The binder covers a surface of a bacterial histidine triad domain protein made of the N-terminus, the helix that follows it and several neighbouring loops. Hydrophobic side chains lie among charged ones, so a partner must accommodate both.

Target sequence: MSFTLFEKICAGEIPADIVYQDDQCVCFRDIGPQAPTHLLLVPRKPIPRLSLADEGDAALLGHMMLAAGKIARSLGIDESGFRLVINNGPDAGEAVPHLHMHILAGRKLEWPPG

Starting antibody Fv: VH: QVQLVQSGAEVKKPGASVKVSCKASGYTFTGSNMNWVRQAPGQGLEWMGEIFFYNGYTYYDEKFQGRVTMTRDTSISTAYMELSRLRSDDTAVYYCARDEYTGYENEEYWGQGTTVTVSS VL: DIQMTQSPSFLSASVGDRVTITCRASQSNSEYFAWYQQKPEKAPKRLIYKAKTLDSGVPSRFSGSGSGTEFTLTISSLQPEDFATYYCQQSDLYSVTFGQGTKLEIK

Structure prediction before any mutation:
């Protein structure tokens, strides 16, 4: 079992444009942005995907939701609006097997998503 | 259902280079890594390095730094390992390998191996 | 770099025996520790990951144990198909290390 790309970014072994971090999670800019603001918020714990999280992860997951709100306020995208996306599994376009939350902002986001 | 299919056997002279391909078929996560492992005749397993498909970032074992280059083409789900300035002790079977979760279980996949023979 | 010392290097045993193979690592990381079986002219097959978790389809006679820096693979009752070479493996953030292997042969 290998370390994930995001484990290595969280540890500082792979460089990334980090915009927020604490003892539980890290947020950095996506290298292939799909919006003017496109961030990835990831737990330091390498949960493979949301459907594999368990009850012991409840506090961490709640922390990440609150962190997303704090990050949005610090970047000034809370009033104009942002979208949170978690891709779980192949039909959702999951790319890295490490739970990550996309934060998309800086343009009109359409419905339906994708 | 994931399969890793490697390119065929190679015979090379000392000083040449070899490039081995590893194509993933079936469902795979494009952000996952690919490991390269070799095994000389009668010897143990030797990790050479890894590449992440998402950003192309690589880690090479110290023994191969400067001679190995790992690349990928995400459009065809293929990883490559190139070893330059070949020596006779580079004669080995070269494997690609990766793991990923498929539901609740972690699954590991290996290519069939590519024999590279370096002889003068 | 992870230093891995696997013992014994060679083991001769009979069908039905209980066999233990030990691997000592310079670092403690059971989450990224695995055991492999390899038969001649075949790719390695992972038997155990996270030190103790059996891979799918691996017979229950195989078990892994250990924490800290010492790990063991146990085969509770050897079968004819278990004669192979066994490797331990551990990862850190930037490398993967295999033990030198244990060749298990029929006595």

Numbering is sequential along each chain. Binder residues are marked heavy-chain or light-chain, and the residues they contact are the target's. All structures and binding outcomes here are computed predictions, not measurements.

The first mutant changes heavy-chain Ser32 to Tyr and Asn55 to Ala, and it seems from the prediction to bind more strongly than the starting design. Heavy-chain Ala55 packs against Ile31, which the polar asparagine only grazes, while the new tyrosine finds no steady partner. Heavy-chain Tyr54 gains Leu40, Ala95 and Val96, although CDR-H1 loses contacts. Better hydrophobic packing may explain the gain, and both edits pass into the current lead.

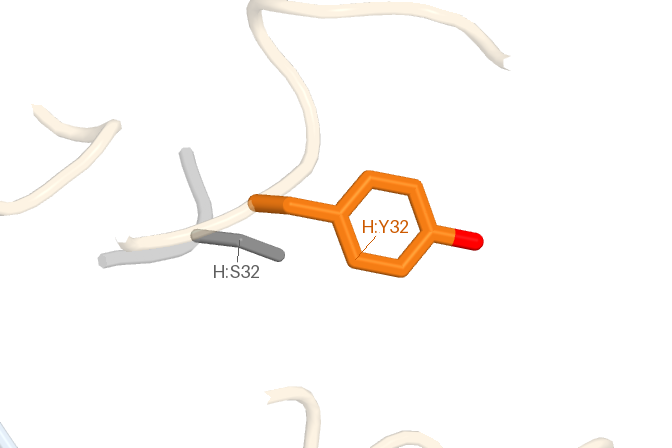
Heavy-chain Ser32 to Tyr, old side chain gray and new orange, with no target residue (otherwise blue) near enough to draw. Here and below, any dashes link polar atoms that lie close in one sampled model; only those that persist from model to model count as bonds in the text.

Carrying heavy-chain Tyr54 to Trp and Tyr104 to Pro, the binder is predicted to be weaker than the current lead. Tryptophan keeps Leu5 and reaches Ile31, but gives up Leu40, Ala95, Val96 and the hydrogen bond to Asp30. Proline merely trades a faint contact with Arg49 for one with Leu52, so the tryptophan is the likelier cause.

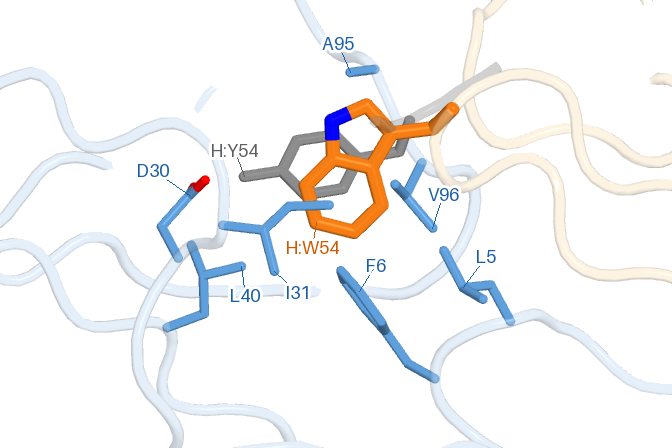
Heavy-chain Tyr54 to Trp, with target Leu5, Asp30, Ile31 and Val96.

Heavy-chain Asn35 to Tyr and Tyr57 to Leu versus the current lead: far weaker, as predicted. The original asparagine lies against Met1, and the original tyrosine covers Leu5, Ile14 and Ile31. This mutant cannot be placed reliably on the target, so crowding at Met1 and lost aromatic surface remain conjectures.

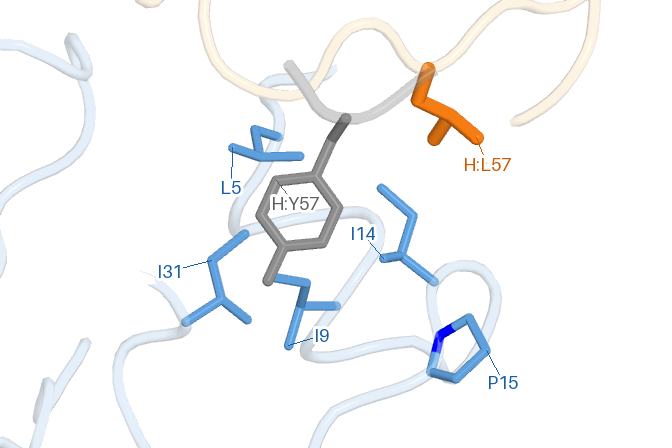
Heavy-chain Tyr57 to Leu, with target Leu5, Ile14 and Ile31.

Once heavy-chain Tyr54 to Val and light-chain Asn29 to Leu are in the sequence, affinity is expected to be lower. Valine retains Ala95 and Val96, but falls short of Leu5 and Leu40 and has no hydroxyl for Asp30. The leucine makes no lasting contact, and light-chain hydrogen bonds to Glu7 and Lys8 disappear.

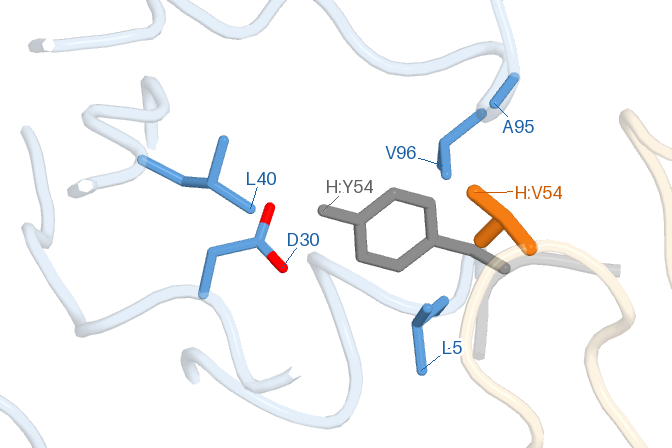
Heavy-chain Tyr54 to Val, with target Leu5, Asp30, Leu40, Ala95 and Val96.

The mutant with heavy-chain Phe29 to Tyr and light-chain Asp92 to Asn and Tyr94 to Lys seems, as modelled, to bind about as strongly as the current lead. The new tyrosine reaches Arg49, Gly89, Pro90 and Glu94, where phenylalanine has no steady hold. The light-chain positions still brush Phe3 and rest on Glu13, respectively. The added contacts bring no evident benefit, and the lead stands.

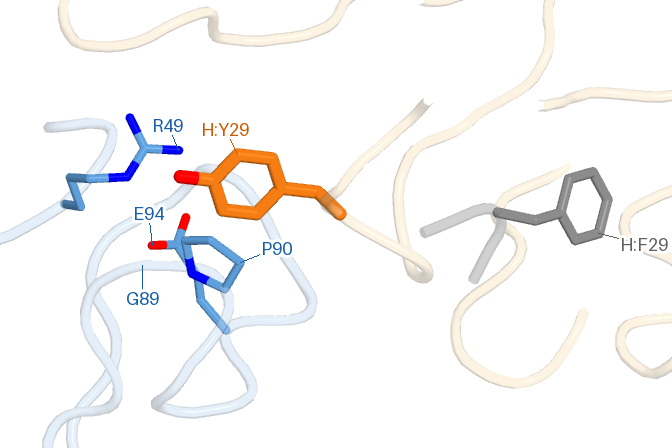
Heavy-chain Phe29 to Tyr, with target Arg49, Gly89, Pro90 and Glu94.

Carrying heavy-chain Tyr57 to Arg and Asp99 to Glu with light-chain Ser91 to Thr, the binder is predicted to be far weaker. No dependable complex emerges, so explanations are tentative. Arginine would bring charge to the hydrophobic Leu5, Ile14 and Ile31, and threonine's methyl group might disturb the serine's hydrogen bond to the Met1 backbone.

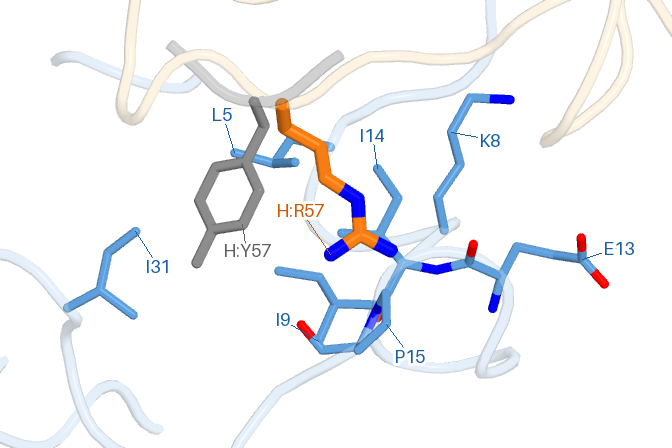
Heavy-chain Tyr57 to Arg, with target Leu5, Ile14 and Ile31.

Heavy-chain Asp99 to Glu and Thr102 to Val versus the current lead: weaker in the prediction. The longer acid turns a glancing contact with Met1 into a hydrogen bond to its backbone, and neither threonine nor valine engages the target. The contacts do not explain the loss.

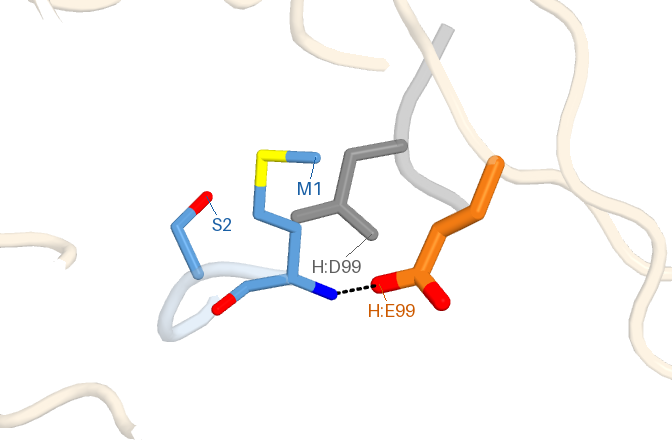
Heavy-chain Asp99 to Glu, with target Met1 and Ser2.

Once heavy-chain Ala97 to Leu joins light-chain Asn29 to Met and Gln89 to Ile, computed affinity is lower. The leucine and isoleucine press on Met1, which their predecessors hardly reach. However, the new methionine loses a faint contact with Phe3, and light-chain Leu93 stops packing against Lys8. Extra bulk around the target's N-terminus may shift the fit.

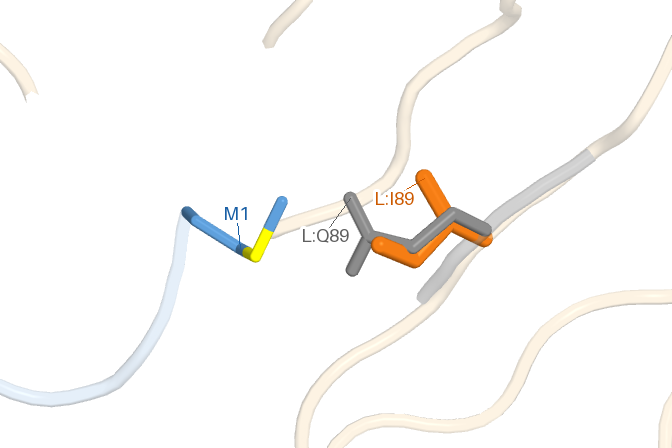
Light-chain Gln89 to Ile, with target Met1.

The mutant with heavy-chain Phe29 to Tyr and Tyr104 to Pro and light-chain Tyr94 to Lys seems, by prediction, to bind more strongly than the current lead. The new tyrosine rests on Pro90 and hydrogen-bonds to the Glu94 backbone, which a phenylalanine side chain cannot do. Proline's backbone accepts a hydrogen bond from Arg49, perhaps helped by a stiffer loop, and lysine keeps the contact with Glu13 while offering it an opposite charge.

Heavy-chain Tyr32 also gains packing against Glu94. In this complex it hydrogen-bonds to Arg49 and Glu94 and covers Ala95, Val96 and Pro97. The three edits share the credit, and all enter the current lead.

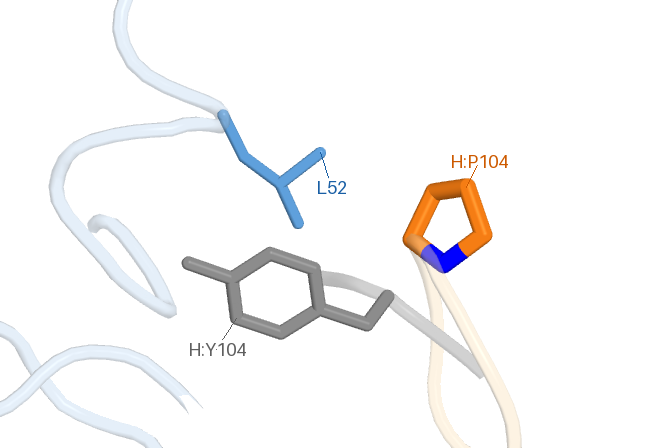
Heavy-chain Tyr104 to Pro, with target Leu52.

Carrying heavy-chain Tyr29 to Phe and Tyr32 to Phe with light-chain Asn29 to Gly, the binder is expected to be weaker than the current lead. Without their hydroxyls, the rings lose the hydrogen bonds to Glu94 and Arg49 and nearly all their packing. Those bonds probably hold the rings in place, though the glycine, which makes no steady contact, may also matter.

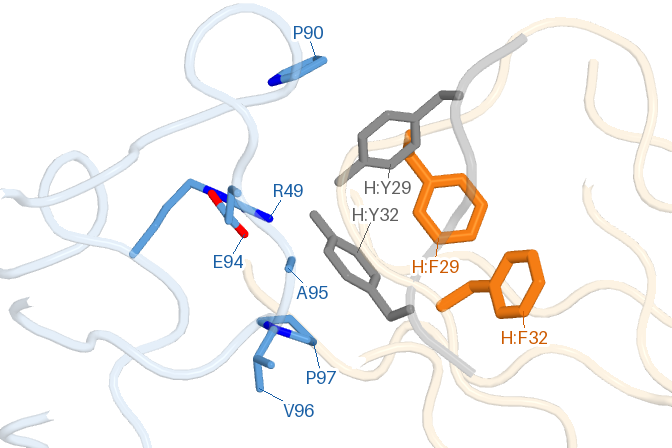
Heavy-chain Tyr29 to Phe and Tyr32 to Phe, with target Arg49, Pro90, Glu94 and Ala95.

Heavy-chain Tyr32 to Ile and light-chain Asp92 to Val versus the current lead: predicted weaker. Isoleucine keeps only Pro97 and forfeits both hydrogen bonds, while valine skims Phe3 just as aspartate does. Hydrophobic bulk alone appears a poor match for the charged Arg49 and Glu94.

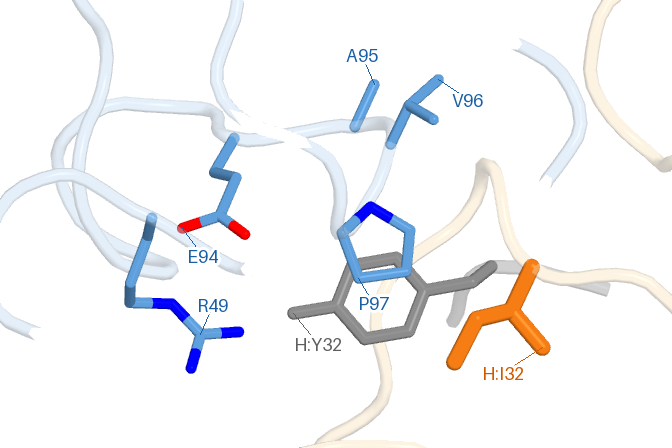
Heavy-chain Tyr32 to Ile, with target Arg49, Glu94 and Pro97.

Once heavy-chain Tyr54 to Phe and light-chain Ser91 to Asp and Asp92 to Glu are in place, modelled affinity is far lower. Phenylalanine loses Asp30 and Leu40, and heavy-chain Tyr32 loses its hydrogen bonds. The glutamate remains peripheral. The new aspartate bonds to the backbone of Met1, Ser2 and Phe3, yet burying its charge may cost more than those bonds return.

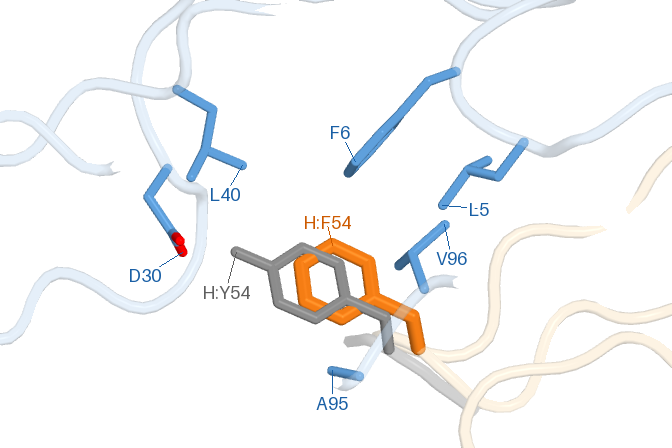
Heavy-chain Tyr54 to Phe, with target Leu5, Asp30, Leu40 and Val96.

The mutant with heavy-chain Phe52 to Lys, Tyr59 to Asp and Glu108 to Trp seems, as computed, to bind far less strongly than the current lead. In the lead, the phenylalanine covers Leu5 and Lys8, and the tyrosine covers Lys8, Glu13 and Ile14. The mutant's placement is uncertain, but setting lysine near Lys8 and aspartate near Glu13 plausibly replaces packing with repulsion.

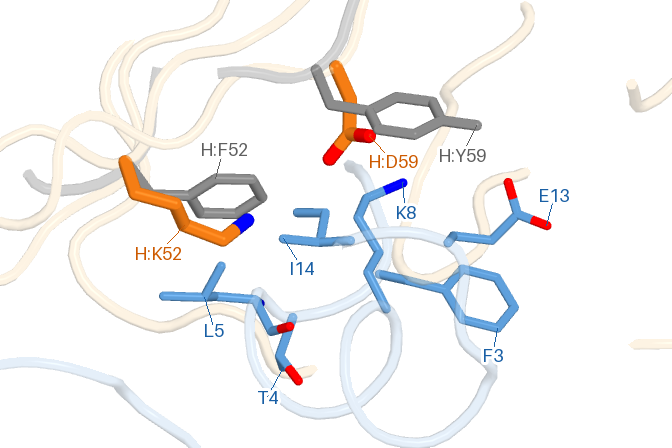
Heavy-chain Phe52 to Lys and Tyr59 to Asp, with target Leu5, Lys8, Glu13 and Ile14.

Carrying heavy-chain Tyr57 to Trp with light-chain Tyr32 to Val and Leu93 to Ile, the binder is predicted to be weaker. Tryptophan holds Ile14 but loses Leu5 and Ile31, and valine keeps Phe3 but cannot hydrogen-bond to Glu7. Isoleucine touches more of the helix, apparently without making up the difference.

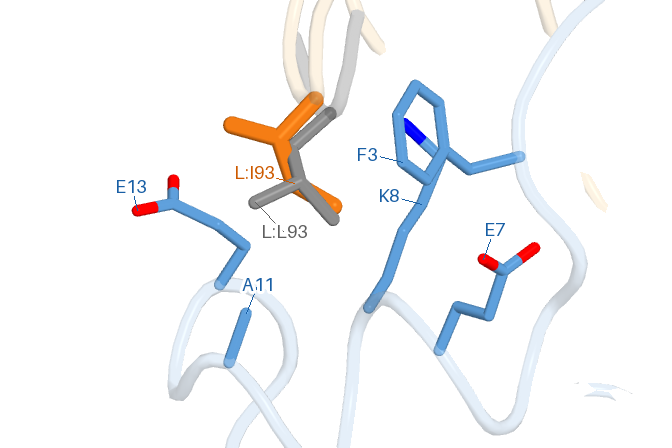
Light-chain Leu93 to Ile, with target Phe3, Glu7, Lys8, Ala11 and Glu13.

Heavy-chain Asn35 to Tyr and Phe52 to Arg with light-chain Tyr32 to Phe, versus the current lead: far weaker by prediction. There is no trustworthy structure to inspect. The lead's contacts suggest that tyrosine crowds Met1, arginine meets the like charge of Lys8, and phenylalanine drops the hydrogen bond to Glu7.

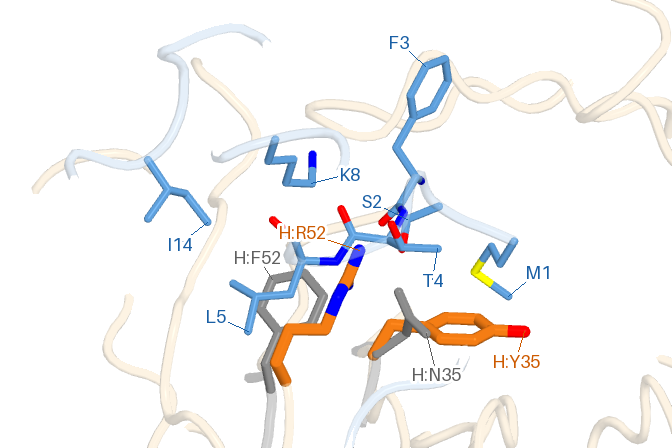
Heavy-chain Phe52 to Arg and Asn35 to Tyr, with target Met1, Leu5 and Lys8.

Once light-chain Ser30 to Glu and Asp92 to Asn are in the sequence, affinity is expected to be essentially unchanged. The first position has no steady partner before or after, and the second stays at the fringe of Phe3. Moving a charge along this rim appears to matter little, and the current lead is kept.

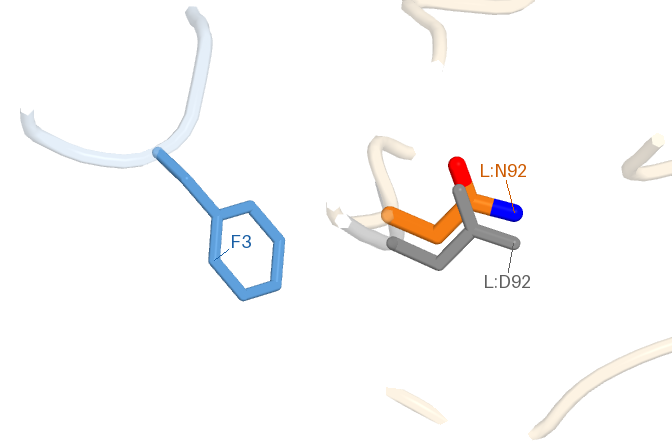
Light-chain Asp92 to Asn, with target Phe3.

The mutant with heavy-chain Glu108 to Val and light-chain Gln89 to Tyr seems, in the model, to bind less strongly than the current lead. Both original residues graze Met1; valine loses that touch, and tyrosine only brushes Met1 and Ser2. Heavy-chain Glu50 gains a salt bridge with Lys8, but heavy-chain Tyr32 loses packing against Glu94, Ala95 and Val96, suggesting a shift across the interface.

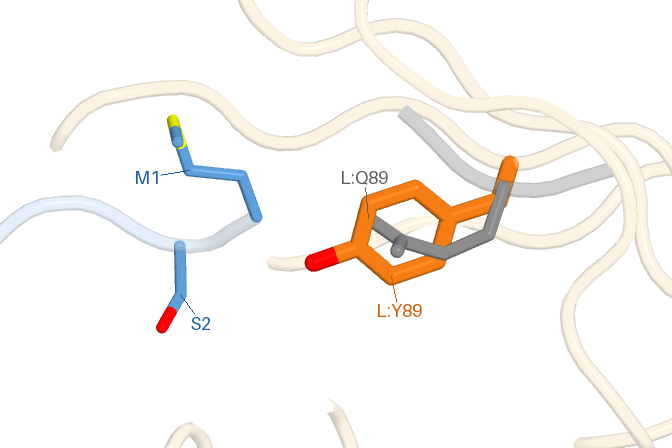
Light-chain Gln89 to Tyr, with target Met1 and Ser2.

The best design overall is the ninth mutant, predicted to bind far more strongly than the start, with a confidently modelled interface. It carries heavy-chain Phe29 to Tyr, Ser32 to Tyr, Asn55 to Ala and Tyr104 to Pro, together with light-chain Tyr94 to Lys.

Final sequence: VH: QVQLVQSGAEVKKPGASVKVSCKASGYTYTGYNMNWVRQAPGQGLEWMGEIFFYAGYTYYDEKFQGRVTMTRDTSISTAYMELSRLRSDDTAVYYCARDEYTGPENEEYWGQGTTVTVSS VL: DIQMTQSPSFLSASVGDRVTITCRASQSNSEYFAWYQQKPEKAPKRLIYKAKTLDSGVPSRFSGSGSGTEFTLTISSLQPEDFATYYCQQSDLKSVTFGQGTKLEIK

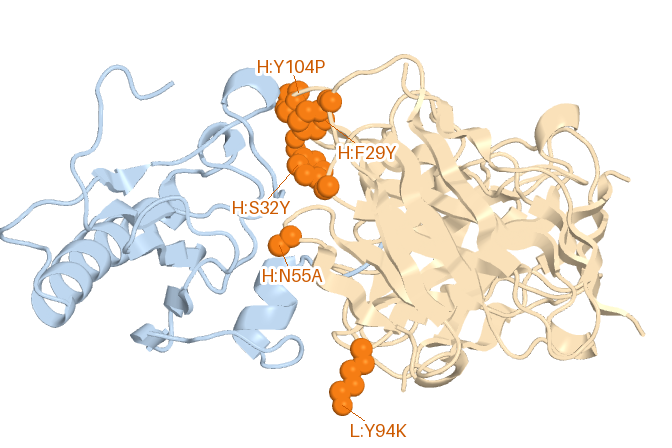
The final complex, target pale blue and binder pale orange, with side chains that differ from the start as orange spheres.

Against this target, the predictions favor tyrosines that both pack and hydrogen-bond: heavy-chain Tyr29 and Tyr32 around Arg49, Pro90 and Glu94, heavy-chain Tyr54 at Leu5 and Asp30, and light-chain Tyr32 at Phe3 and Glu7. They favor keeping the aromatic heavy-chain Phe52, Tyr57 and Tyr59 over Leu5, Lys8 and Ile14, and small polar residues, heavy-chain Asn35 and light-chain Ser91, beside Met1. Heavy-chain Ala55 against Ile31, heavy-chain Pro104 at Arg49 and light-chain Lys94 by Glu13 complete the preferred set, although no edit is tested alone.

The predictions disfavor charges in place of the aromatic rings, added bulk around the target's N-terminus, and substitutes for the hydrogen-bonding tyrosines that lack a hydroxyl. A new contact is no guarantee of stronger predicted binding, especially when an established one is lost elsewhere.